# Side-chain requirements of a nanobody against a DUF4440 protein

This site on the DUF4440 domain-containing protein of *Ditylenchus destructor* posed a mixed chemical problem: a binder had to cover aromatic and aliphatic side chains while accommodating exposed backbone and charges of both signs. All structures and effects on binding described here were computed, not measured.

Target sequence: MPLSQTEIDSLINDFIEKFDQGMAKHDAKALAELYHPHATFVTTGVKCDYGREAILKALKLFLESVPPLFKMHPELNVEAGNGEYLITRGYYTWKDATKRPYEIIFKKGSDGKYLAYHDEMGV

Starting nanobody: DVQLQESGGGLVQAGGSLRLSCAASGSSGRFLSMGWWRQAPGKEREFVARIFGGDFLDLADSVKGRFTISIDSAENTLALQMNRLKPEDTAVYYCFAINNDKYWGQGTQVTVSS

Modelled complex:
Amino acid sequence: MPLSQTEIDSLINDFIEKFDQGMAKHDAKALAELYHPHATFVTTGVKCDYGREAILKALKLFLESVPPLFKMHPELNVEAGNGEYLITRGYYTWKDATKRPYEIIFKKGSDGKYLAYHDEMGV
Amino acid sequence: DVQLQESGGGLVQAGGSLRLSCAASGSSGRFLSMGWWRQAPGKEREFVARIFGGDFLDLADSVKGRFTISIDSAENTLALQMNRLKPEDTAVYYCFAINNDKYWGQGTQVTVSS
């Protein structure tokens, strides 16, 4: 059953709030739990990490070096596959930072919750 | 394997300048972050300056206005221009870089005489 735009935006904003909170608290484990077990995490021009274990390590390193006040800013939220996938595109910022692009594809789990499945961020 | 090599250290009088360089080799891609930490005798290693994501510059308060950090991405070379040096800047300066892991150079000694 297709989702309304309001439902799409709400689901993606829930993820963004959890992600922003995990970043602010430097909670790499909480962040990694937002990803599908078979997810990819691409840092453009630097690396690609596959699976939750590799993503956890990548998030720990990112948290050690990321400037404070990280925040995601969605610009486009859509669905695909009759609600099987959600896609968000936008940018993120940190203190005094130029906007950097992101794109995340979410996949719906059997419990009806969405996990990040493919995540690419510019740096 | 990633190797970081510092150069440019030495002895300089207070008020003088030095330029440190850090050359990275063995990497197939660019780094998420590169920068400098320093360690004075009997003290813990402290942050000096870094570049994150190619264009975010972060400097410790103690060096703002005196130190400038830059990177030549074509040559994978990081530079730290140190002006108006003080005896308190005396330390071993370590280059670091981050991608899949965190890497450190062997360090270069900077000594600022009063």

Residues were numbered sequentially along each chain, not by an antibody scheme. All substitutions were in the nanobody's binding loops, CDR1 to CDR3. Each candidate was made from and compared with the current lead, initially the starting nanobody.

## 1. Phe31Trp, Leu32Asn, Lys102Phe

In CDR1, Phe31 grazed target Val46, and Leu32 packed against target Phe62 and Val123. In CDR3, Lys102 formed a salt bridge with target Glu64. The candidate was predicted to bind far less strongly than the current lead. No reliable pose emerged, possibly because it had lost both a nonpolar contact and a charge pair.

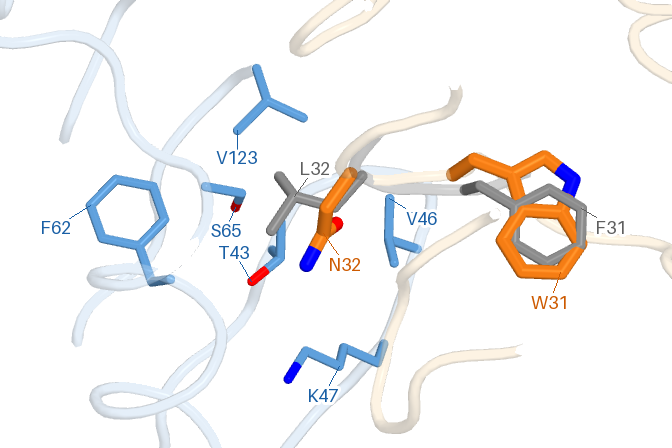
Leu32Asn and Phe31Trp overlaid on the lead's pose, with old side chains gray, new ones orange and target residues, including Val46, Phe62 and Val123, blue. These views use one predicted model apiece and draw its polar contacts as dashes; the description keeps to bonds found in a majority of the models.

## 2. Gly29Ser, Arg50Asn, Asn99Thr

Arg50 in CDR2 lay against target Ser65 and hydrogen-bonded to its backbone. Gly29 brushed target Gly45, and Asn99 brushed target Val46, Lys47 and Leu61. The substitutions were predicted to be roughly neutral and were not kept. Ser29 gained a hydrogen bond to the target's Val46 backbone, perhaps offsetting Asn50's weaker contact and Asn100's lost packing against target Lys47.

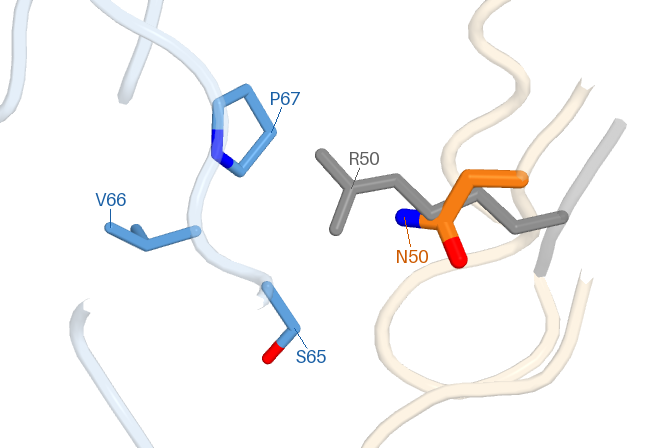
Arg50Asn beside target Ser65, Val66 and Pro67.

## 3. Ser33Met, Phe52Leu, Asp55Met

Ser33 lightly touched target Ser65, Phe52 covered target Phe62, Ser65, Val66, Pro67 and Trp94, and Asp55 paired with target Arg100. The candidate showed much poorer predicted binding. It could not be placed confidently, and removal of the salt bridge was one plausible cause.

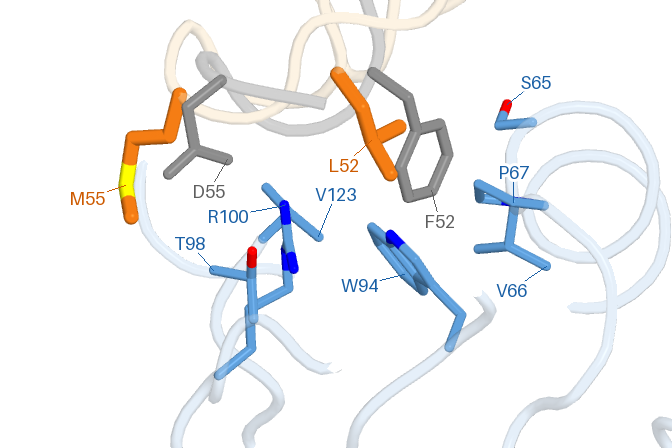
Phe52Leu and Asp55Met with target Pro67, Trp94 and Arg100.

## 4. Phe56Leu, Asn100Leu

Phe56 rested on target Pro67 and Trp94, and Asn100 on target Lys47. With both leucines installed, the nanobody was expected to be a far inferior binder. Its pose was uncertain, although leucine may have been a poor neighbor for the target's charged lysine.

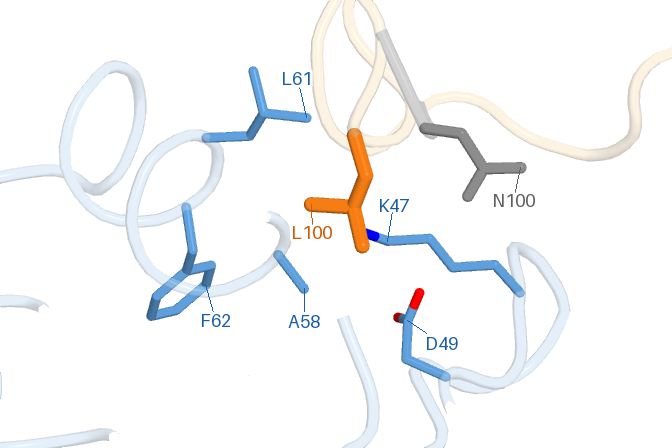
Asn100Leu overlaid on the lead's pose near target Lys47, Asp49 and Leu61.

## 5. Arg50His, Phe52Ile, Asp101Ile

Arg50 bonded to the target's Ser65 backbone, Phe52 covered the nonpolar patch around target Trp94, and Asp101 paired with target Lys57. In the model, this candidate bound far less strongly. No dependable contacts were available to explain this, though isoleucine could not have preserved the salt bridge.

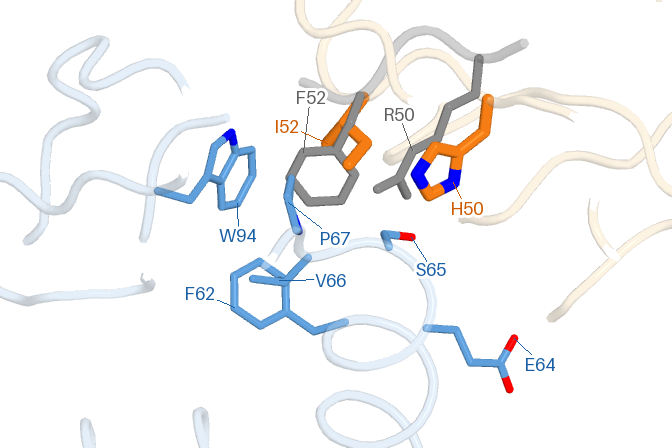
Phe52Ile and Arg50His near target Phe62, Ser65 and Trp94.

## 6. Phe52Ser, Asn99Lys

Phe52 occupied the same patch, while Asn99 only skimmed target Val46, Lys47 and Leu61. The pair was predicted to benefit binding, and the candidate became the current lead.

Ser52 hydrogen-bonded to the target's Ser65 backbone, and Lys99 packed against target Val46. Leu32 and Ser33 settled against target Ser65 and Arg50 reached the target's Glu64 backbone, although Asn100 loosened from target Lys47. These gains apparently outweighed the missing ring, but neither substitution could be credited alone.

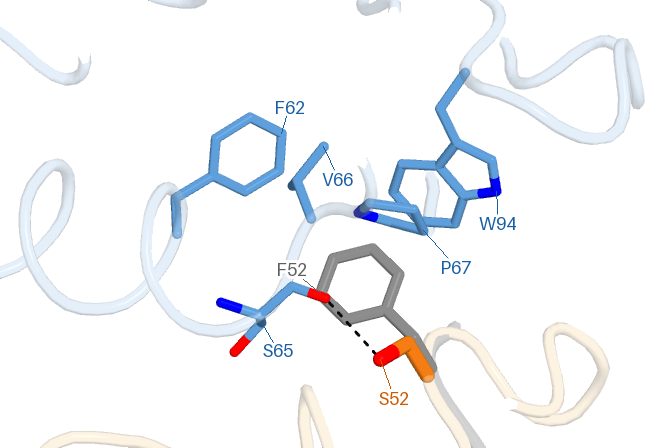
Phe52Ser facing target Ser65, Pro67 and Trp94.

## 7. Arg30Tyr, Leu32Ile, Arg50Gly

Arg30 hydrogen-bonded to the target backbone at Thr44, Gly45 and Val123, as Arg50 did at Glu64. Leu32 contacted target Phe62, Ser65 and Val123. The candidate showed much poorer computed binding. It lacked a credible pose, perhaps because two arginine hydrogen-bond donors were removed together.

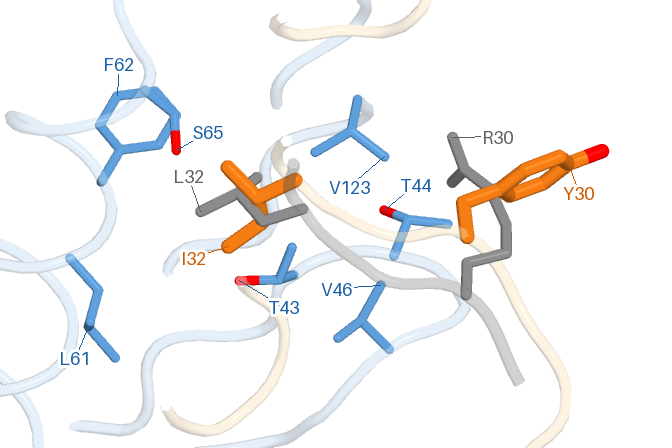
Leu32Ile and Arg30Tyr among target Thr44, Phe62 and Val123.

## 8. Arg30Tyr, Asp101Gly

Arg30 held the same backbone groups, and Asp101 bridged to target Lys57. With these substitutions, the nanobody was predicted to be far inferior. Its placement was unresolved. Tyrosine probably could not reproduce arginine's spread of hydrogen bonds, and glycine offered no charge.

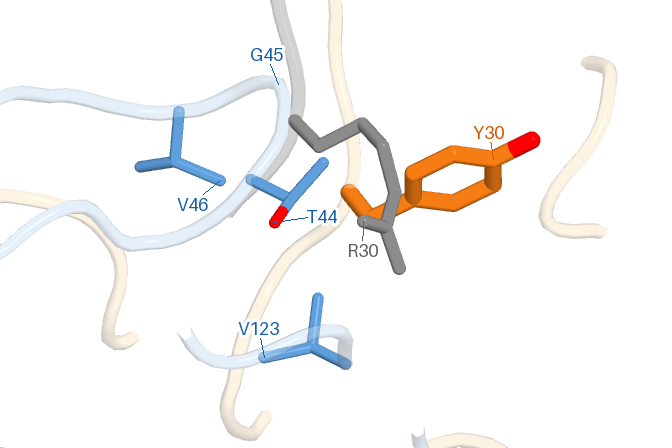
Arg30Tyr beside target Thr44, Gly45 and Val123.

## 9. Gly29Val, Phe31Ile

Gly29 and Phe31 made only glancing contact with target Gly45 and Val46, respectively. The modelled candidate appeared to bind far less strongly. It had no reliable pose, and those slight contacts did not explain the loss. Two beta-branched residues may have distorted CDR1.

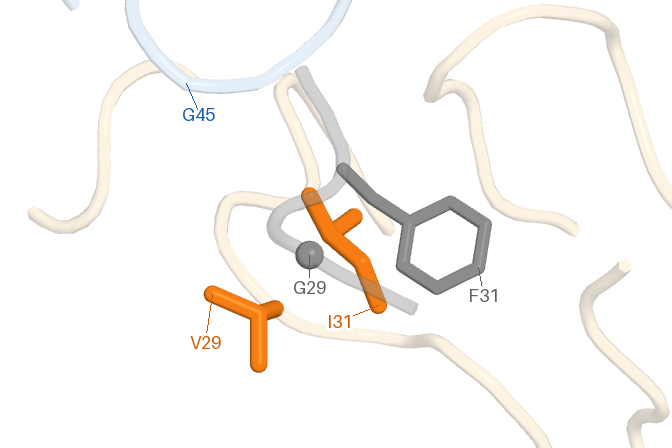
Gly29Val and Phe31Ile near target Gly45.

## 10. Arg30Phe, Phe56Gly

Arg30 engaged the target backbone, while Phe56 lay against target Pro67, Trp94 and Asp96. The pair was predicted to be detrimental to binding. Phe30 packed against target Gly45 without arginine's hydrogen bonds, and Gly56 scarcely reached target Trp94. A new hydrogen bond from Ser33 to target Ser65 apparently did not compensate.

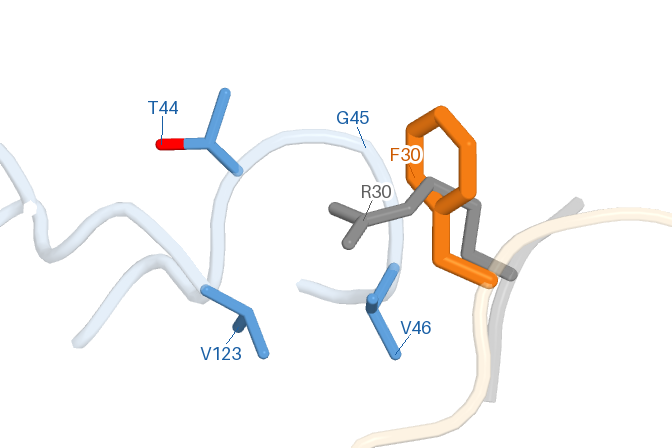
Arg30Phe with target Thr44, Gly45 and Val123.

## 11. Leu32Tyr, Arg50Ala, Phe56Tyr

Leu32 sat among target Phe62, Ser65 and Val123, Arg50 bonded to the target's Glu64 backbone, and Phe56 covered target Pro67, Trp94 and Asp96. The candidate showed much poorer predicted binding. No trustworthy complex resulted; among other possibilities, tyrosine may have been too large for position 32.

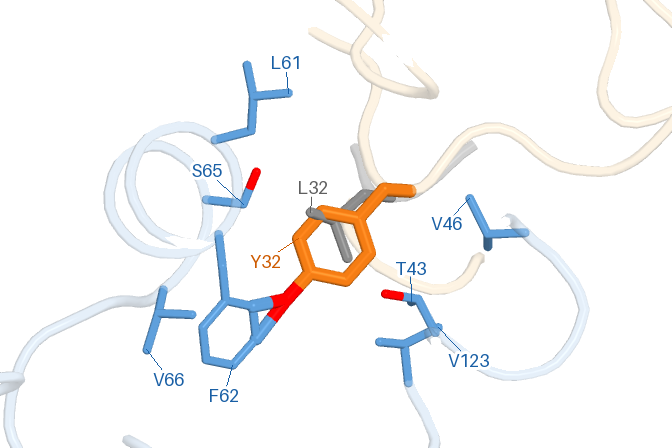
Leu32Tyr among target Phe62, Ser65 and Val123.

## 12. Ser33Pro, Arg50Lys, Asn100Phe

Ser33 contacted target Ser65, Arg50 bonded to the target's Glu64 backbone, and Asn100 grazed target Lys47, Lys57 and Leu61. With all three replaced, the nanobody was expected to bind far worse. The pose was undetermined. Proline could have strained CDR1, or phenylalanine could have fitted poorly beside the target lysines.

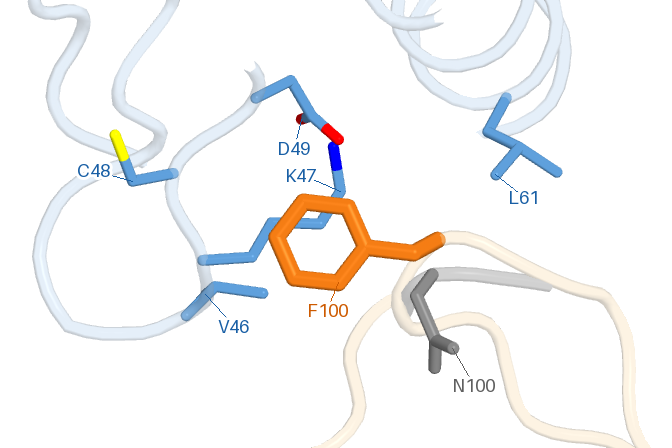
Asn100Phe overlaid on the lead's pose near target Lys47, Asp49 and Leu61.

## 13. Asp55Asn, Ile98Leu, Lys102Leu

Asp55 paired with target Arg100 but also lay near the like charge of target Asp96. Ile98 packed against target Leu61 and Glu64, and Lys102 paired with that glutamate. The candidate was computed to bind far less strongly. It could not be positioned reliably, and losing both salt bridges probably outweighed any relief of repulsion.

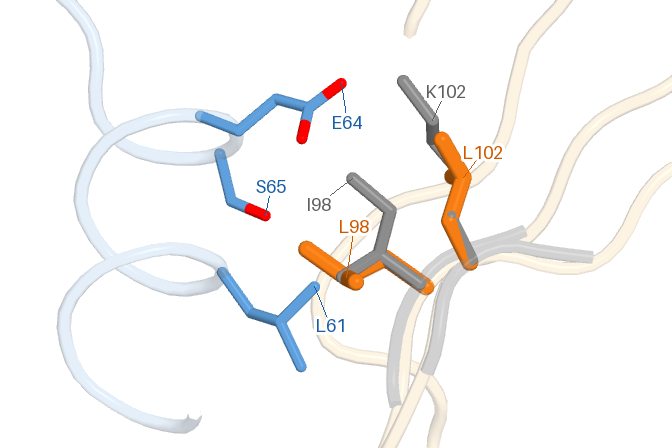
Ile98Leu and Lys102Leu overlaid on the lead's pose beside target Leu61, Glu64 and Ser65.

## 14. Ser52Phe, Phe56Gly, Asp101Glu

Ser52 bonded to the target's Ser65 backbone, Phe56 covered target Pro67, Trp94 and Asp96, and Asp101 paired with target Lys57. The combination was predicted to be highly beneficial and became the current lead.

The restored Phe52 regained its earlier contacts and also reached target Tyr92 and Val123. Gly56 made little contact, Glu101 kept the salt bridge, Asp58 met target Pro67, and Ser33 hydrogen-bonded to target Ser65. Removing the ring at 56 may have let the ring at 52 seat more fully, although the effects were not separated.

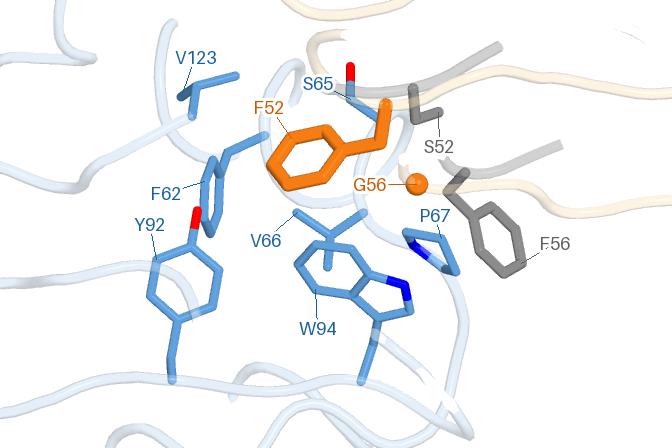
Ser52Phe and Phe56Gly with target Pro67, Tyr92 and Trp94.

## 15. Gly53Thr, Gly54Leu, Asp55Glu

Gly53 brushed target Arg100 and Val123, Gly54 had no consistent contact, and Asp55 paired with target Arg100. The candidate showed much poorer modelled binding. No convincing pose remained despite the conserved charge, suggesting that this turn needed flexible glycines, the shorter acid, or both.

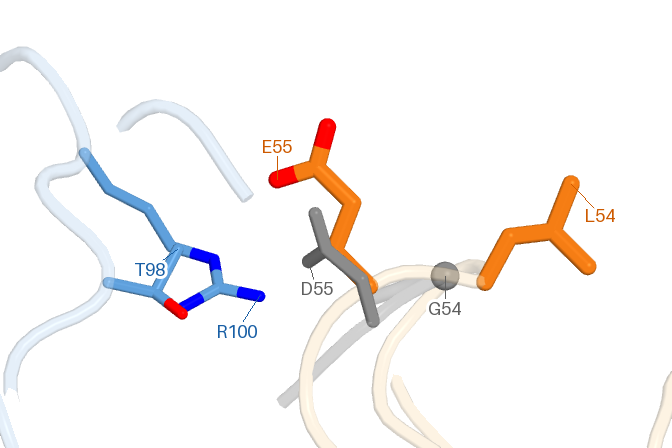
Asp55Glu and Gly54Leu near target Thr98 and Arg100.

## 16. Phe31Trp, Phe52Tyr, Asp58Val

Phe31 grazed target Val46, Phe52 filled the patch around target Trp94, and Asp58 lay on target Pro67. With these substitutions installed, the nanobody was predicted to be a superior binder and became the current lead.

Tyr52 hydrogen-bonded to target Tyr92 but no longer packed against target Phe62, and Trp31 remained peripheral. Val58 gave target Pro67 a nonpolar partner, plausibly easier to bury than a carboxylate. Arg30 and Arg50 gained bonds to the target backbone at Gly45 and Ser65, respectively, and Leu32 reached target Leu61.

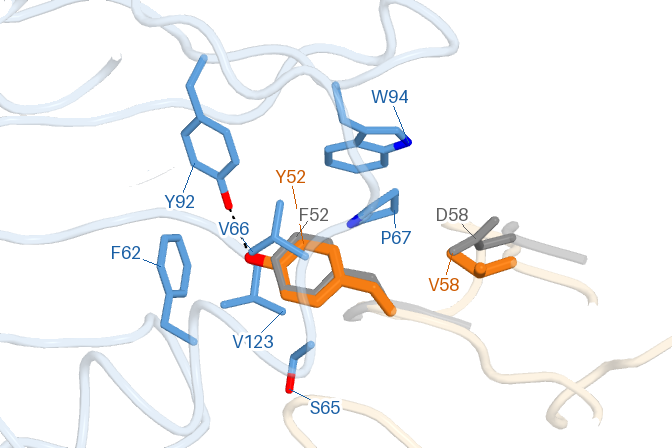
Phe52Tyr and Asp58Val with target Pro67, Tyr92 and Trp94.

## 17. Arg30Leu, Trp31Leu, Arg50Met

Arg30 bonded to the target backbone at Thr44, Gly45 and Val123, and Arg50 did so from Glu64 to Val66. Trp31 skimmed target Val46. The candidate was predicted to bind less strongly. Leu30 kept the main-chain bond to target Gly45 and Met50 rested on target Ser65, but the arginines' side-chain hydrogen bonds vanished and Leu32 and Lys102 lost some packing. Nonpolar contact seemed an inadequate replacement.

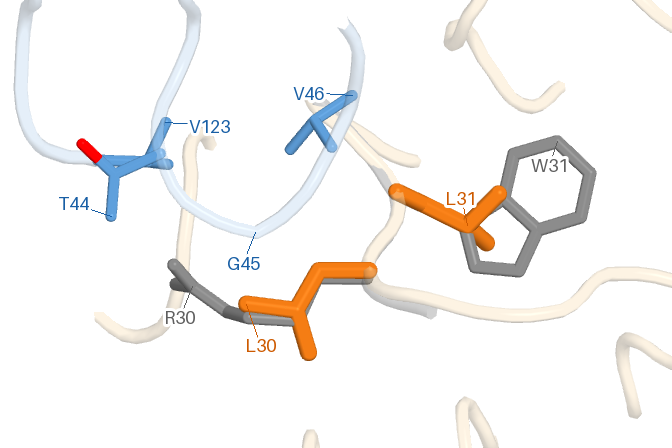
Arg30Leu and Trp31Leu beside target Thr44, Gly45 and Val46.

## 18. Trp31Phe, Tyr52Phe, Leu57Thr

Trp31 brushed target Val46, Tyr52 hydrogen-bonded to target Tyr92, and Leu57 had no persistent contact. The substitutions were predicted to be about neutral and were not kept. Phe52 exchanged the hydrogen bond for packing against target Phe62 and Tyr92, Thr57 stayed off the interface, and Arg30 lost packing against target Val123. Either ring thus appeared adequate at 52, hinting that Val58 had contributed to the gain in candidate 16.

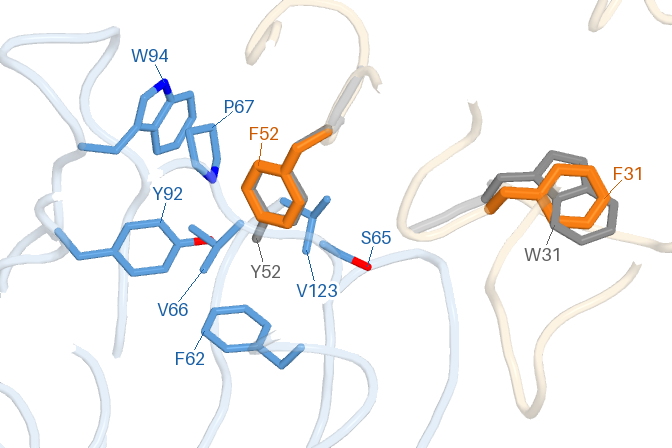
Tyr52Phe and Trp31Phe with target Phe62, Tyr92 and Trp94.

## 19. Asn100Phe, Glu101Pro

Asn100 lightly touched target Lys47 and Leu61, and Glu101 by now only grazed that leucine. The candidate showed much poorer predicted binding. It gave no dependable pose, and the marginal contacts did not account for this. Proline may have reshaped CDR3.

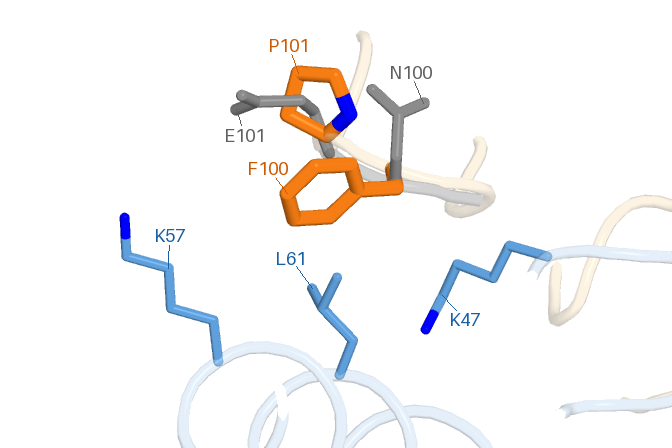
Asn100Phe and Glu101Pro overlaid on the lead's pose near target Lys47, Lys57 and Leu61.

## The resulting design

Candidate 16 was the best overall, with a confidently modelled interface and far better predicted binding than the starting nanobody. It carried Phe31Trp, Phe52Tyr, Phe56Gly, Asp58Val, Asn99Lys and Asp101Glu.

Final sequence: DVQLQESGGGLVQAGGSLRLSCAASGSSGRWLSMGWWRQAPGKEREFVARIYGGDGLVLADSVKGRFTISIDSAENTLALQMNRLKPEDTAVYYCFAIKNEKYWGQGTQVTVSS

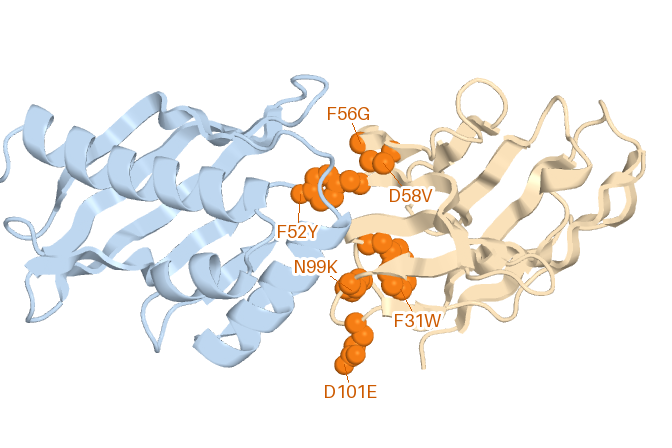
The final complex, with the target pale blue, the nanobody pale orange and side chains that differ from the start as orange spheres.

Because substitutions were always combined, preferences at single positions remained inferences. The predictions favored a largely nonpolar center: Leu32 against target Phe62 and Val123, Val58 on target Pro67, Ile98 on target Leu61, and tyrosine or phenylalanine at 52 against target Trp94. That ring did best alongside Gly56, while serine at 52 was workable alongside Phe56.

Around this center, they favored arginines at 30 and 50 to bond with exposed target backbone, Ser33 to bond with target Ser65, and Lys99 to pack against target Val46. Asp55 and Lys102 supplied complementary charges for target Arg100 and Glu64. The predictions disfavored combinations that removed these charge pairs, replaced Arg30 or Leu32, put hydrophobic residues at 100, removed the acid at 101, or introduced proline or branched replacements for glycine into the loops.